# A minibinder against a sigma-70 family sigma factor

Target, a sigma-70 family RNA polymerase sigma factor from Hyphomicrobiales: MTSDEIELKTLMLASQRGDAASHGALLAKLAPRLRGYYKRRLIGAGRSAEEAEDLVQESLLAVHLKRHTYDPGALFTPWLHAVARYKLIDYLRANKMSRMNVPIDDRNDLMAADDHSSTESTHDMAKLLGRLPRKTRQAIEAVKLEGNSVAETAARYGMSESNVKISVHRGLQALASFIRRDRDA

Starting binder, 63 residues: MEEMARRDDSKILYYLSRIRFLSRLIREAEEDGDEDYAEYLRAKRRSYYNMLEDVVMQELANS

In silico complex, binder last:
Amino acid sequence: MTSDEIELKTLMLASQRGDAASHGALLAKLAPRLRGYYKRRLIGAGRSAEEAEDLVQESLLAVHLKRHTYDPGALFTPWLHAVARYKLIDYLRANKMSRMNVPIDDRNDLMAADDHSSTESTHDMAKLLGRLPRKTRQAIEAVKLEGNSVAETAARYGMSESNVKISVHRGLQALASFIRRDRDA
Amino acid sequence: MEEMARRDDSKILYYLSRIRFLSRLIREAEEDGDEDYAEYLRAKRRSYYNMLEDVVMQELANS
């Protein structure tokens, strides 16, 4: 997990347990983040950046009031973004300067869970592994994901044990290279 | 240490799901013209790529 998600979620969980210092630290870290978001969005909507302060205050209040409804199993930063987006849309709608057609499901984003169903997770792993040559992929799947021994894998795919070990090693090297390439793209 | 391989698999799946989610948000931010927010999200996604690479490199070192 990234340090930002870990740090903010840790403070949020401590806040849920009643740790006032962590709650204060959370809100202090959120304020400048929300301010930048709202200033940018307000300017894009043809409004003054100075209007951001009301939105920041409303968002911090929402985090405070709704902290006990935050699902600890969900990622915090997507939840925070949903809170901020919802507040912005309501603010713009109420002020009638730039009416937006807001779908009902956008208003429910405050409580949206991260999209990591078992089907989506299986697809993510398959996409990454699918970039490997077939034998290399099979060796990694068998040894690292299914927990089979090198000997079992060798027997299953008609390979030597030495070739299974080499395939796993080379496959992991290739995966790291793909990850670096995707990161830098 | 008995569940180390399964724990590493869980980290990989988690990082991949975060990358997918952030990529969606980046795309939406770009379509909205929110370039500062998109840049912020790209920095967060880069952090998840780094952690994913670290887990894979740790598995390589343990091979």
């Amino acid at each position: 997990m990234t340090s930002d998600e870990i740090e903010l979620k840790t403070l949020m969980l401590a806040s849920q347990r009643g740790d006032a210092a962590s709650h204060g630290a959370l809100l202090a870290k959120l304020a400048p983040r929300l301010r930048g978001y709202y200033k940018r969005r307000l300017i894009g909507a043809g409004r003054s950046a100075e209007e951001a302060e009301d939105l920041v205050q409303e968002s911090l209040l929402a985090v405070h009031l709704k902290r006990h409804t935050y699902d600890p199993g969900a990622l915090f930063t997507p939840w925070l973004h949903a809170v901020a987006r919802y507040k912005l849309i309501d603010y713009l709608r109420a002020n009638k300067m730039s009416r937006m057609n807001v779908p009902i499901d956008d208003r429910n984003d405050l409580m949206a869970a991260d999209d990591h169903s078992s089907t989506e997770s299986t697809h993510d792993m398959a996409k990454l592994l699918g970039r490997l040559p077939r034998k290399t992929r099979q060796a990694i799947e068998a040894v690292k994901l299914e927990g089979n021994s090198v000997a079992e894998t060798a027997a299953r795919y008609g390979m030597s044990e030495s070739n299974v070990k080499i395939s796993v090693h080379r496959g992991l090297q290739a995966l790291a290279s793909f990850i670096r390439r995707d990161r830098d793209a | 240490m008995e569940e180390m391989a399964r724990r590493d698999d869980s980290k990989i799946l988690y990082y991949l799901s975060r990358i997918r989610f952030l990529s969606r948000l980046i795309r939406e931010a770009e379509e909205d013209g929110d370039e500062d927010y998109a840049e912020y999200l790209r920095a967060k996604r880069r952090s998840y790529y780094n952690m994913l690479e670290d887990v894979v490199m740790q598995e390589l070192a343990n091979s």

The binder starts with two helices against the target. Helix 1 places I12, L13 and L16 against target S121, D124 and M125, while binder R20 pairs with an acidic patch of target D115, E120 and D124. Helix 2 follows the target stretch from H169 to D184, mixing nonpolar contacts with salt bridges, and also reaches target H81 and K144.

All structures here are modeled, and every effect on binding is a prediction, not a measurement. Each mutant is built on the working design, the best one so far.

## The center: target D124, M125 and R183

The first mutant combines F21S and Y49I. Binder F21 has no steady partner, while Y49 lies against target D182 and R183. The pair is expected to weaken binding greatly. The mutant cannot be placed reliably on the target, so no contacts explain the result. Losing an aromatic face against R183 may matter, but neither swap is tested alone.

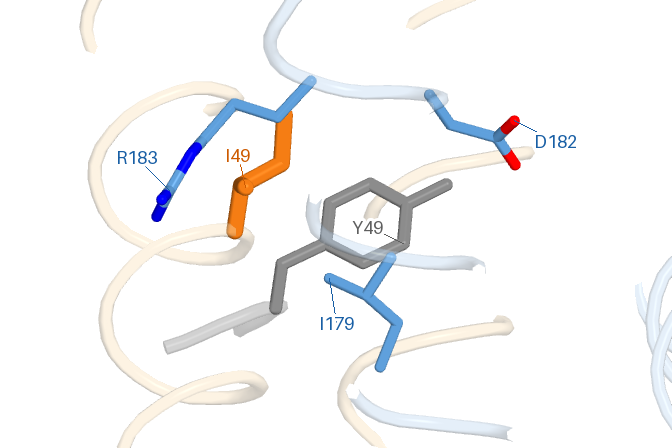
Y49I beside target I179, D182 and R183, with the old side chain in gray, the new one in orange and target residues in blue. Only one of the repeated predictions is pictured each time, with dashes for its possible hydrogen bonds; a bond that most other predictions lack is treated as absent in the text.

Y15L and L16H change neighbors in helix 1. Binder Y15 makes no lasting contact, and L16 rests on target D124. This variant gives a predicted affinity loss. H16 touches target D124 and M125, but the binder shifts: its I12 trades target M125 for L145, and its R20 loses the salt bridge to target E120. A polar ring may fit here less well than leucine.

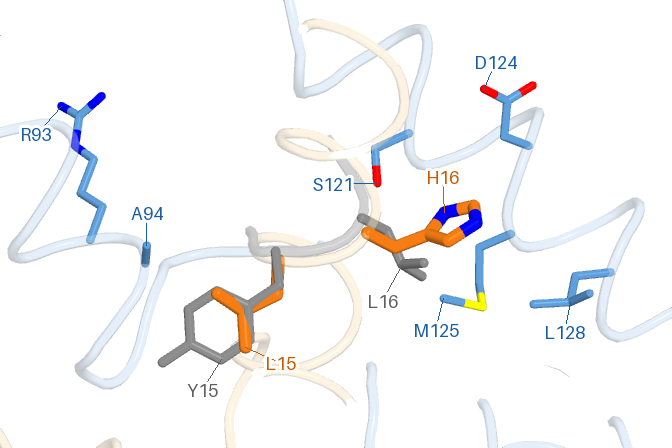
L16H and Y15L near target S121, D124, M125 and L128, with the old binder laid onto the new pose.

D9K reverses the charge of a binder residue that only grazes target K144 and L145. Judged against the working design, it confers improved predicted binding and is carried forward. K9 brushes target M125 and L145, and in the shifted pose binder E59 settles against target K144. Such light contacts do not clearly explain the gain, though lysine's longer nonpolar stem may suit these neighbors better than a short carboxylate.

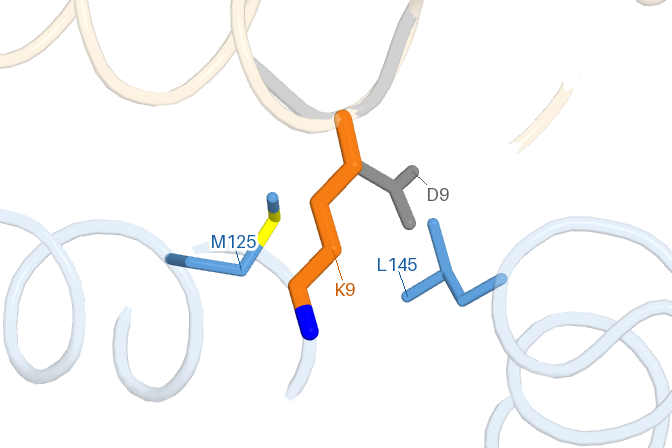
D9K beside target M125 and L145, with the old binder laid onto the new pose.

The next mutant adds R20K and F21I. Binder R20 forms salt bridges with target E120 and D124, and F21 still lacks a partner. The model says the pair strengthens the interface, so both swaps join the working design. K20 keeps only the D124 bridge, and I21 meets target H116. The binder's N-terminus now engages target K144 and G147, while binder D32 loses its bridge to target R85. The added contacts may outweigh the lost ones, but neither swap can take sole credit.

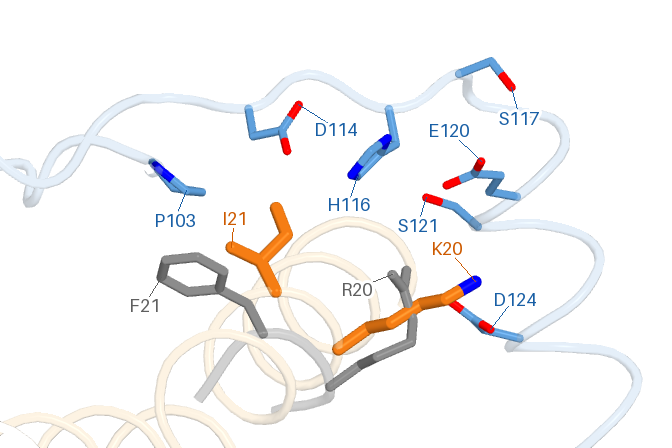
R20K and F21I with target residues including H116, E120 and D124.

K20N replaces the binder lysine paired with target D124, and Y49F removes the hydroxyl from the ring beside target D182 and R183. Together they are expected to weaken binding sharply. N20 touches D124 without a salt bridge, F49 keeps its neighbors and adds target I179, and the N-terminal contacts with target K144 and G147 disappear. Losing the positive charge at an acidic patch is a plausible cause, and Y49F may contribute.

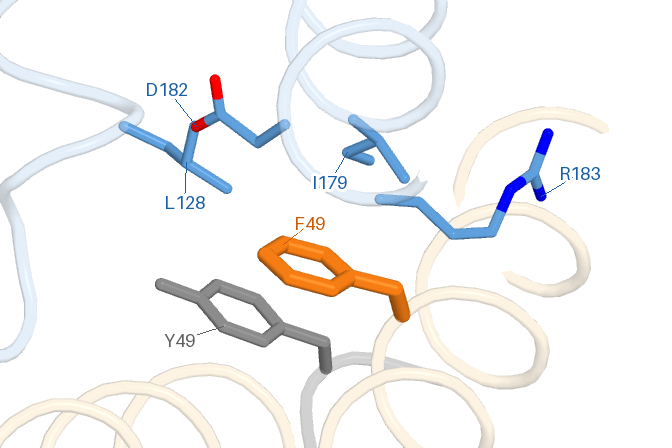
Y49F among target L128, I179, D182 and R183.

## Along the helices: target R180, S121 and the G147 loop

L25W and N50G alter a binder leucine touching target P103 and an asparagine hydrogen-bonded to target R183. The result is a predicted loss of affinity. W25 reaches target R85, N108 and D109, and new salt bridges form nearby, but G50 holds nothing on the target. The missing hydrogen bond, or glycine's tendency to loosen a helix, may cost more than the new contacts return.

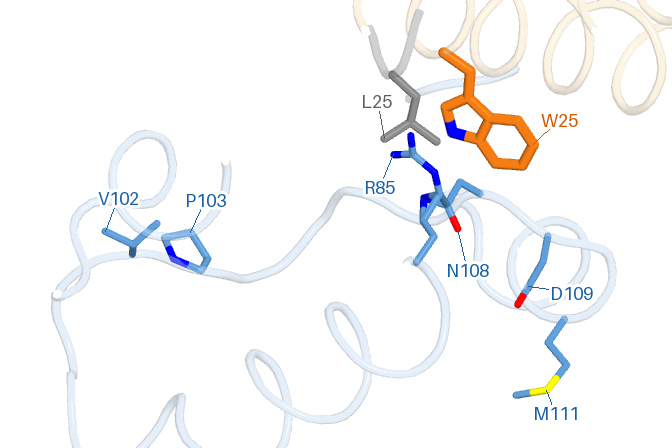
L25W near target R85, P103, N108 and D109.

S17F comes with M57A. Binder S17 lightly touches target S121, and M57 sits against target A176. Compared with the working design, the pair confers greatly diminished binding in the model, and no dependable bound arrangement emerges. Phenylalanine may be too bulky for the space near S121, while alanine offers less nonpolar surface to A176.

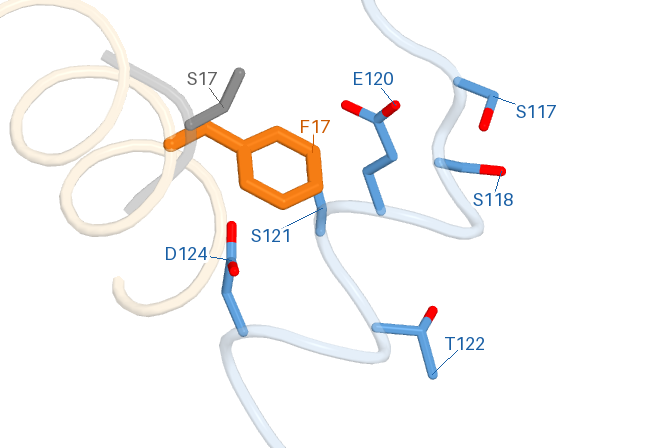
S17F near target S117, E120, S121 and D124, with the variant laid onto the earlier design's pose.

E2S and E53Y each remove a binder glutamate. E2 touches target V143 and has a backbone hydrogen bond with target K144, while E53 pairs with target R180 and R183. The model says these swaps weaken the interface. Y53 lies across target A176, I179 and R180 and hydrogen-bonds to R180, but the salt bridges are gone and the N-terminus lets go. A neutral ring probably complements the arginines less well than a carboxylate.

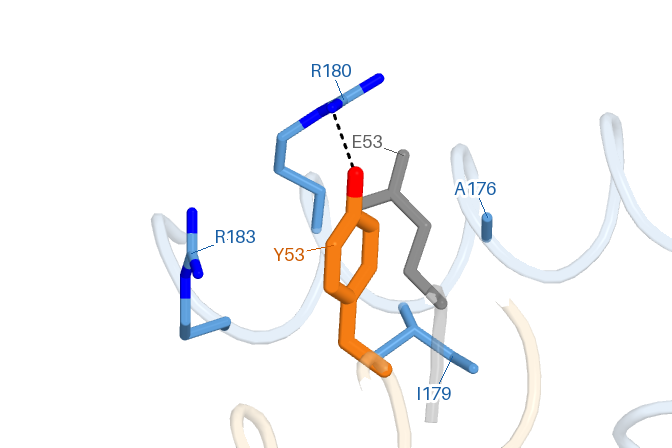
E53Y with target A176, I179, R180 and R183.

E3Y changes a binder residue resting on target G147. It is expected to weaken binding. Y3 spreads over target K144 through G147, but the pose moves, separating binder D32 from target R40 and binder Y40 from target P78. Broader contact at one end apparently comes at the expense of the other.

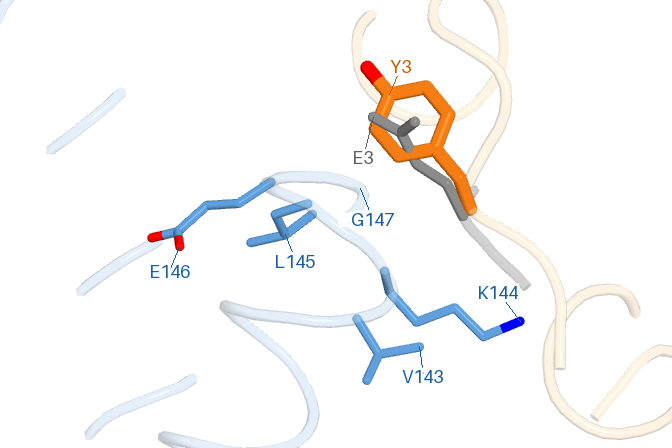
E3Y along target V143 to G147, with the old binder laid onto the new pose.

K44S is paired with Y49F. Binder K44 forms a salt bridge with target D106, and Y49 leans on target D182 and R183. Predicted affinity falls for this variant. S44 touches target P78, F49 keeps the same partners, and binder D32 and D34 find new ones. The lost D106 bridge could be responsible, although a role for the tyrosine hydroxyl would fit both mutants carrying Y49F.

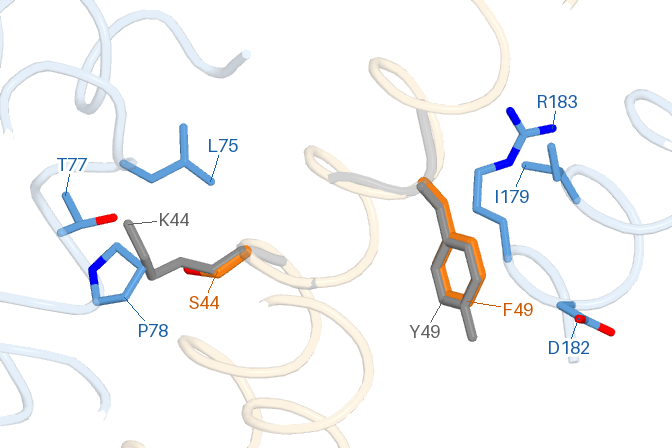
Y49F and K44S with target P78, I179, D182 and R183, the old binder laid onto the new pose.

## Across the interface, from target H81 to K144

D36E lengthens a binder side chain that touches target T2 and sits near the like charge of target E5. Judged against the working design, it confers diminished predicted binding. E36 meets target L65 instead, and binder D34 and Y37 both leave target H81. Even this conservative swap seems able to unseat the region around the turn between the helices.

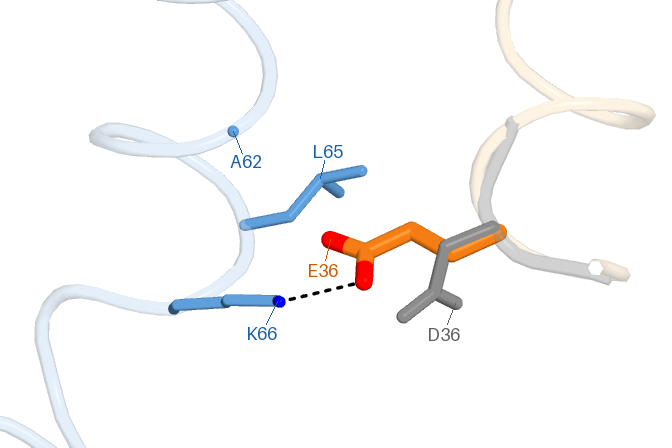
D36E near target A62, L65 and K66, with the old binder laid onto the new pose.

M4Q and L16K make two nonpolar binder positions polar. M4 touches target K144 and shares a backbone hydrogen bond with it, while L16 contacts target D124 and M125. The model says the pair severely weakens the interface, leaving no trustworthy pose. Although lysine might seem a match for D124, this result and the L16H mutant both suggest that position 16 prefers a nonpolar side chain. Neither isolates that swap.

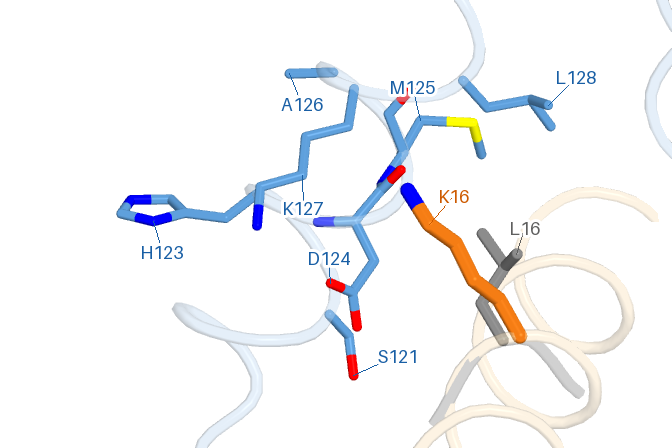
L16K near target D124, M125, K127 and L128, with the variant laid onto the earlier design's pose.

M4S and Y40F change the same methionine at target K144 and a binder tyrosine against target P78. They are expected to weaken binding. F40 moves to target A45, I89 and L92, while S4 has no stable partner, the neighboring N-terminal contacts vanish, and binder K9 leaves target L145. The new nonpolar contacts may not compensate for the shift.

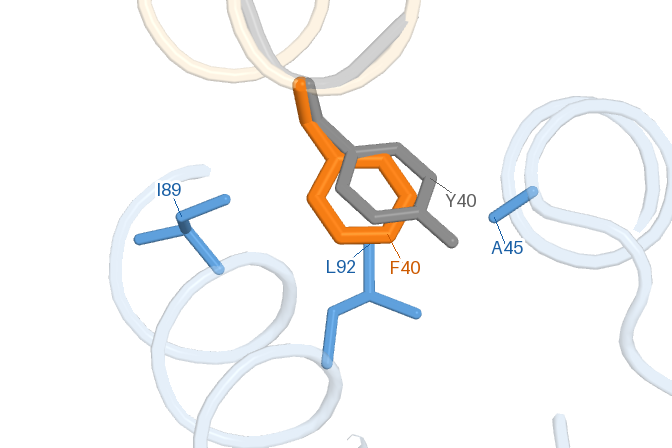
Y40F among target A45, I89 and L92, with the old binder laid onto the new pose.

L13T shortens a binder side chain spanning target S121 and M125. This variant shows a predicted affinity loss. T13 reaches only S121, and the N-terminus again comes away. As a lone swap, it is more direct evidence that leucine's nonpolar reach toward M125 probably matters.

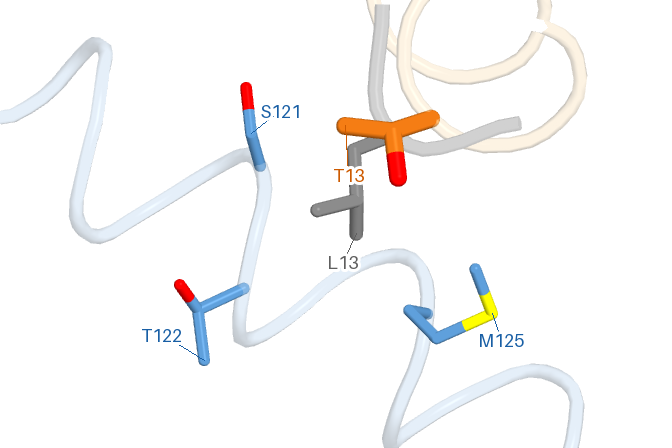
L13T beside target S121, T122 and M125.

D34K reverses a charge in the binder's loop, where D34 hydrogen-bonds to target H81. Relative to the working design, it confers much weaker predicted binding. K34 finds no steady partner, binder Y37 and Y40 leave target H81 and P78, and helix 1 picks up target E50 and E53. Repulsion from nearby target arginines may drive the rearrangement.

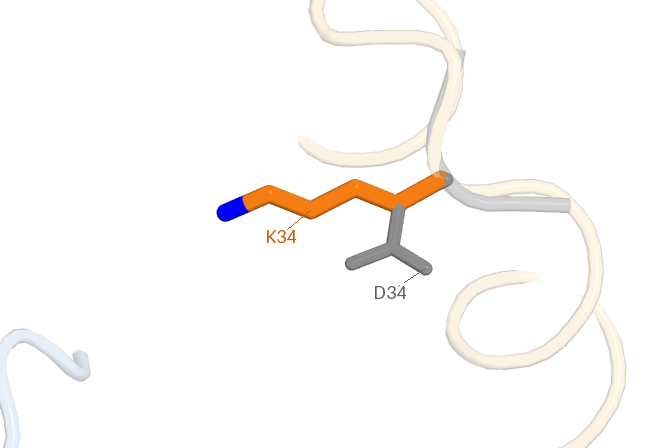
D34K with the old binder laid onto the new pose and no target residue close enough to draw.

K20R restores arginine where binder K20 pairs with target D124. With it, E59M replaces a binder glutamate that touches target L172 and forms a salt bridge with target K144. The model says the pair strengthens the interface, and both swaps are kept. R20 bridges to target E120 as well as D124. M59 lies against K144 and L172, with a backbone hydrogen bond to K144. Binder A5 meets target L145 as binder residues 2 to 4 lose their hold. Arginine's wider reach and methionine's nonpolar fit may both help, but their effects are not separated.

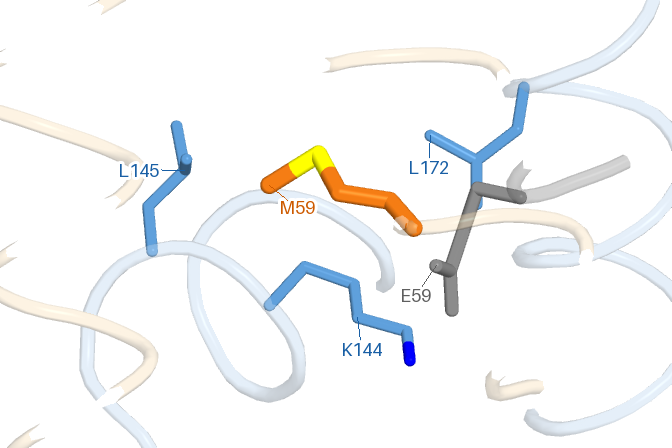
E59M with target K144, L145 and L172.

## The whole interface

The best design overall carries D9K, F21I and E59M: MEEMARRDKSKILYYLSRIRILSRLIREAEEDGDEDYAEYLRAKRRSYYNMLEDVVMQMLANS

It is predicted to bind far better than the starting binder, and its interface is modeled with confidence.

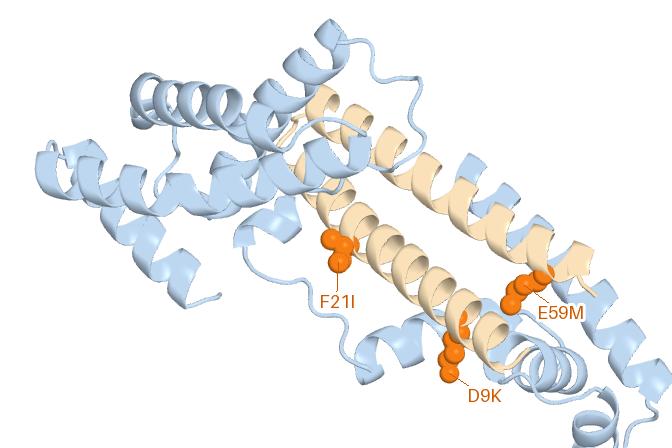
The whole final complex, target in pale blue and binder in pale orange, with side chains that differ from the start as orange spheres.

On binder helix 1, the predictions favor nonpolar I12, L13 and L16 around target M125 and L128, next to a positive residue at position 20 for target D124. Arginine there also reaches target E120. Lysine is favored over aspartate at binder position 9, while support for I21 and a small residue at 17 comes only from paired swaps.

On helix 2, the favored design sets nonpolar L52, V56, M59 and L60 along target L172, A176 and I179. Target R180 and R183 appear best served by binder Y49, a hydrogen-bonding N50 and an acidic E53.

The predictions argue against lysine at binder position 34, glutamate at 36, tyrosine at 3 and threonine at 13. Less directly, they disfavor polar residues at 16, a neutral residue at 20 and glycine at 50. An added local contact is a poor guide by itself, because a shift in pose can cost contacts elsewhere.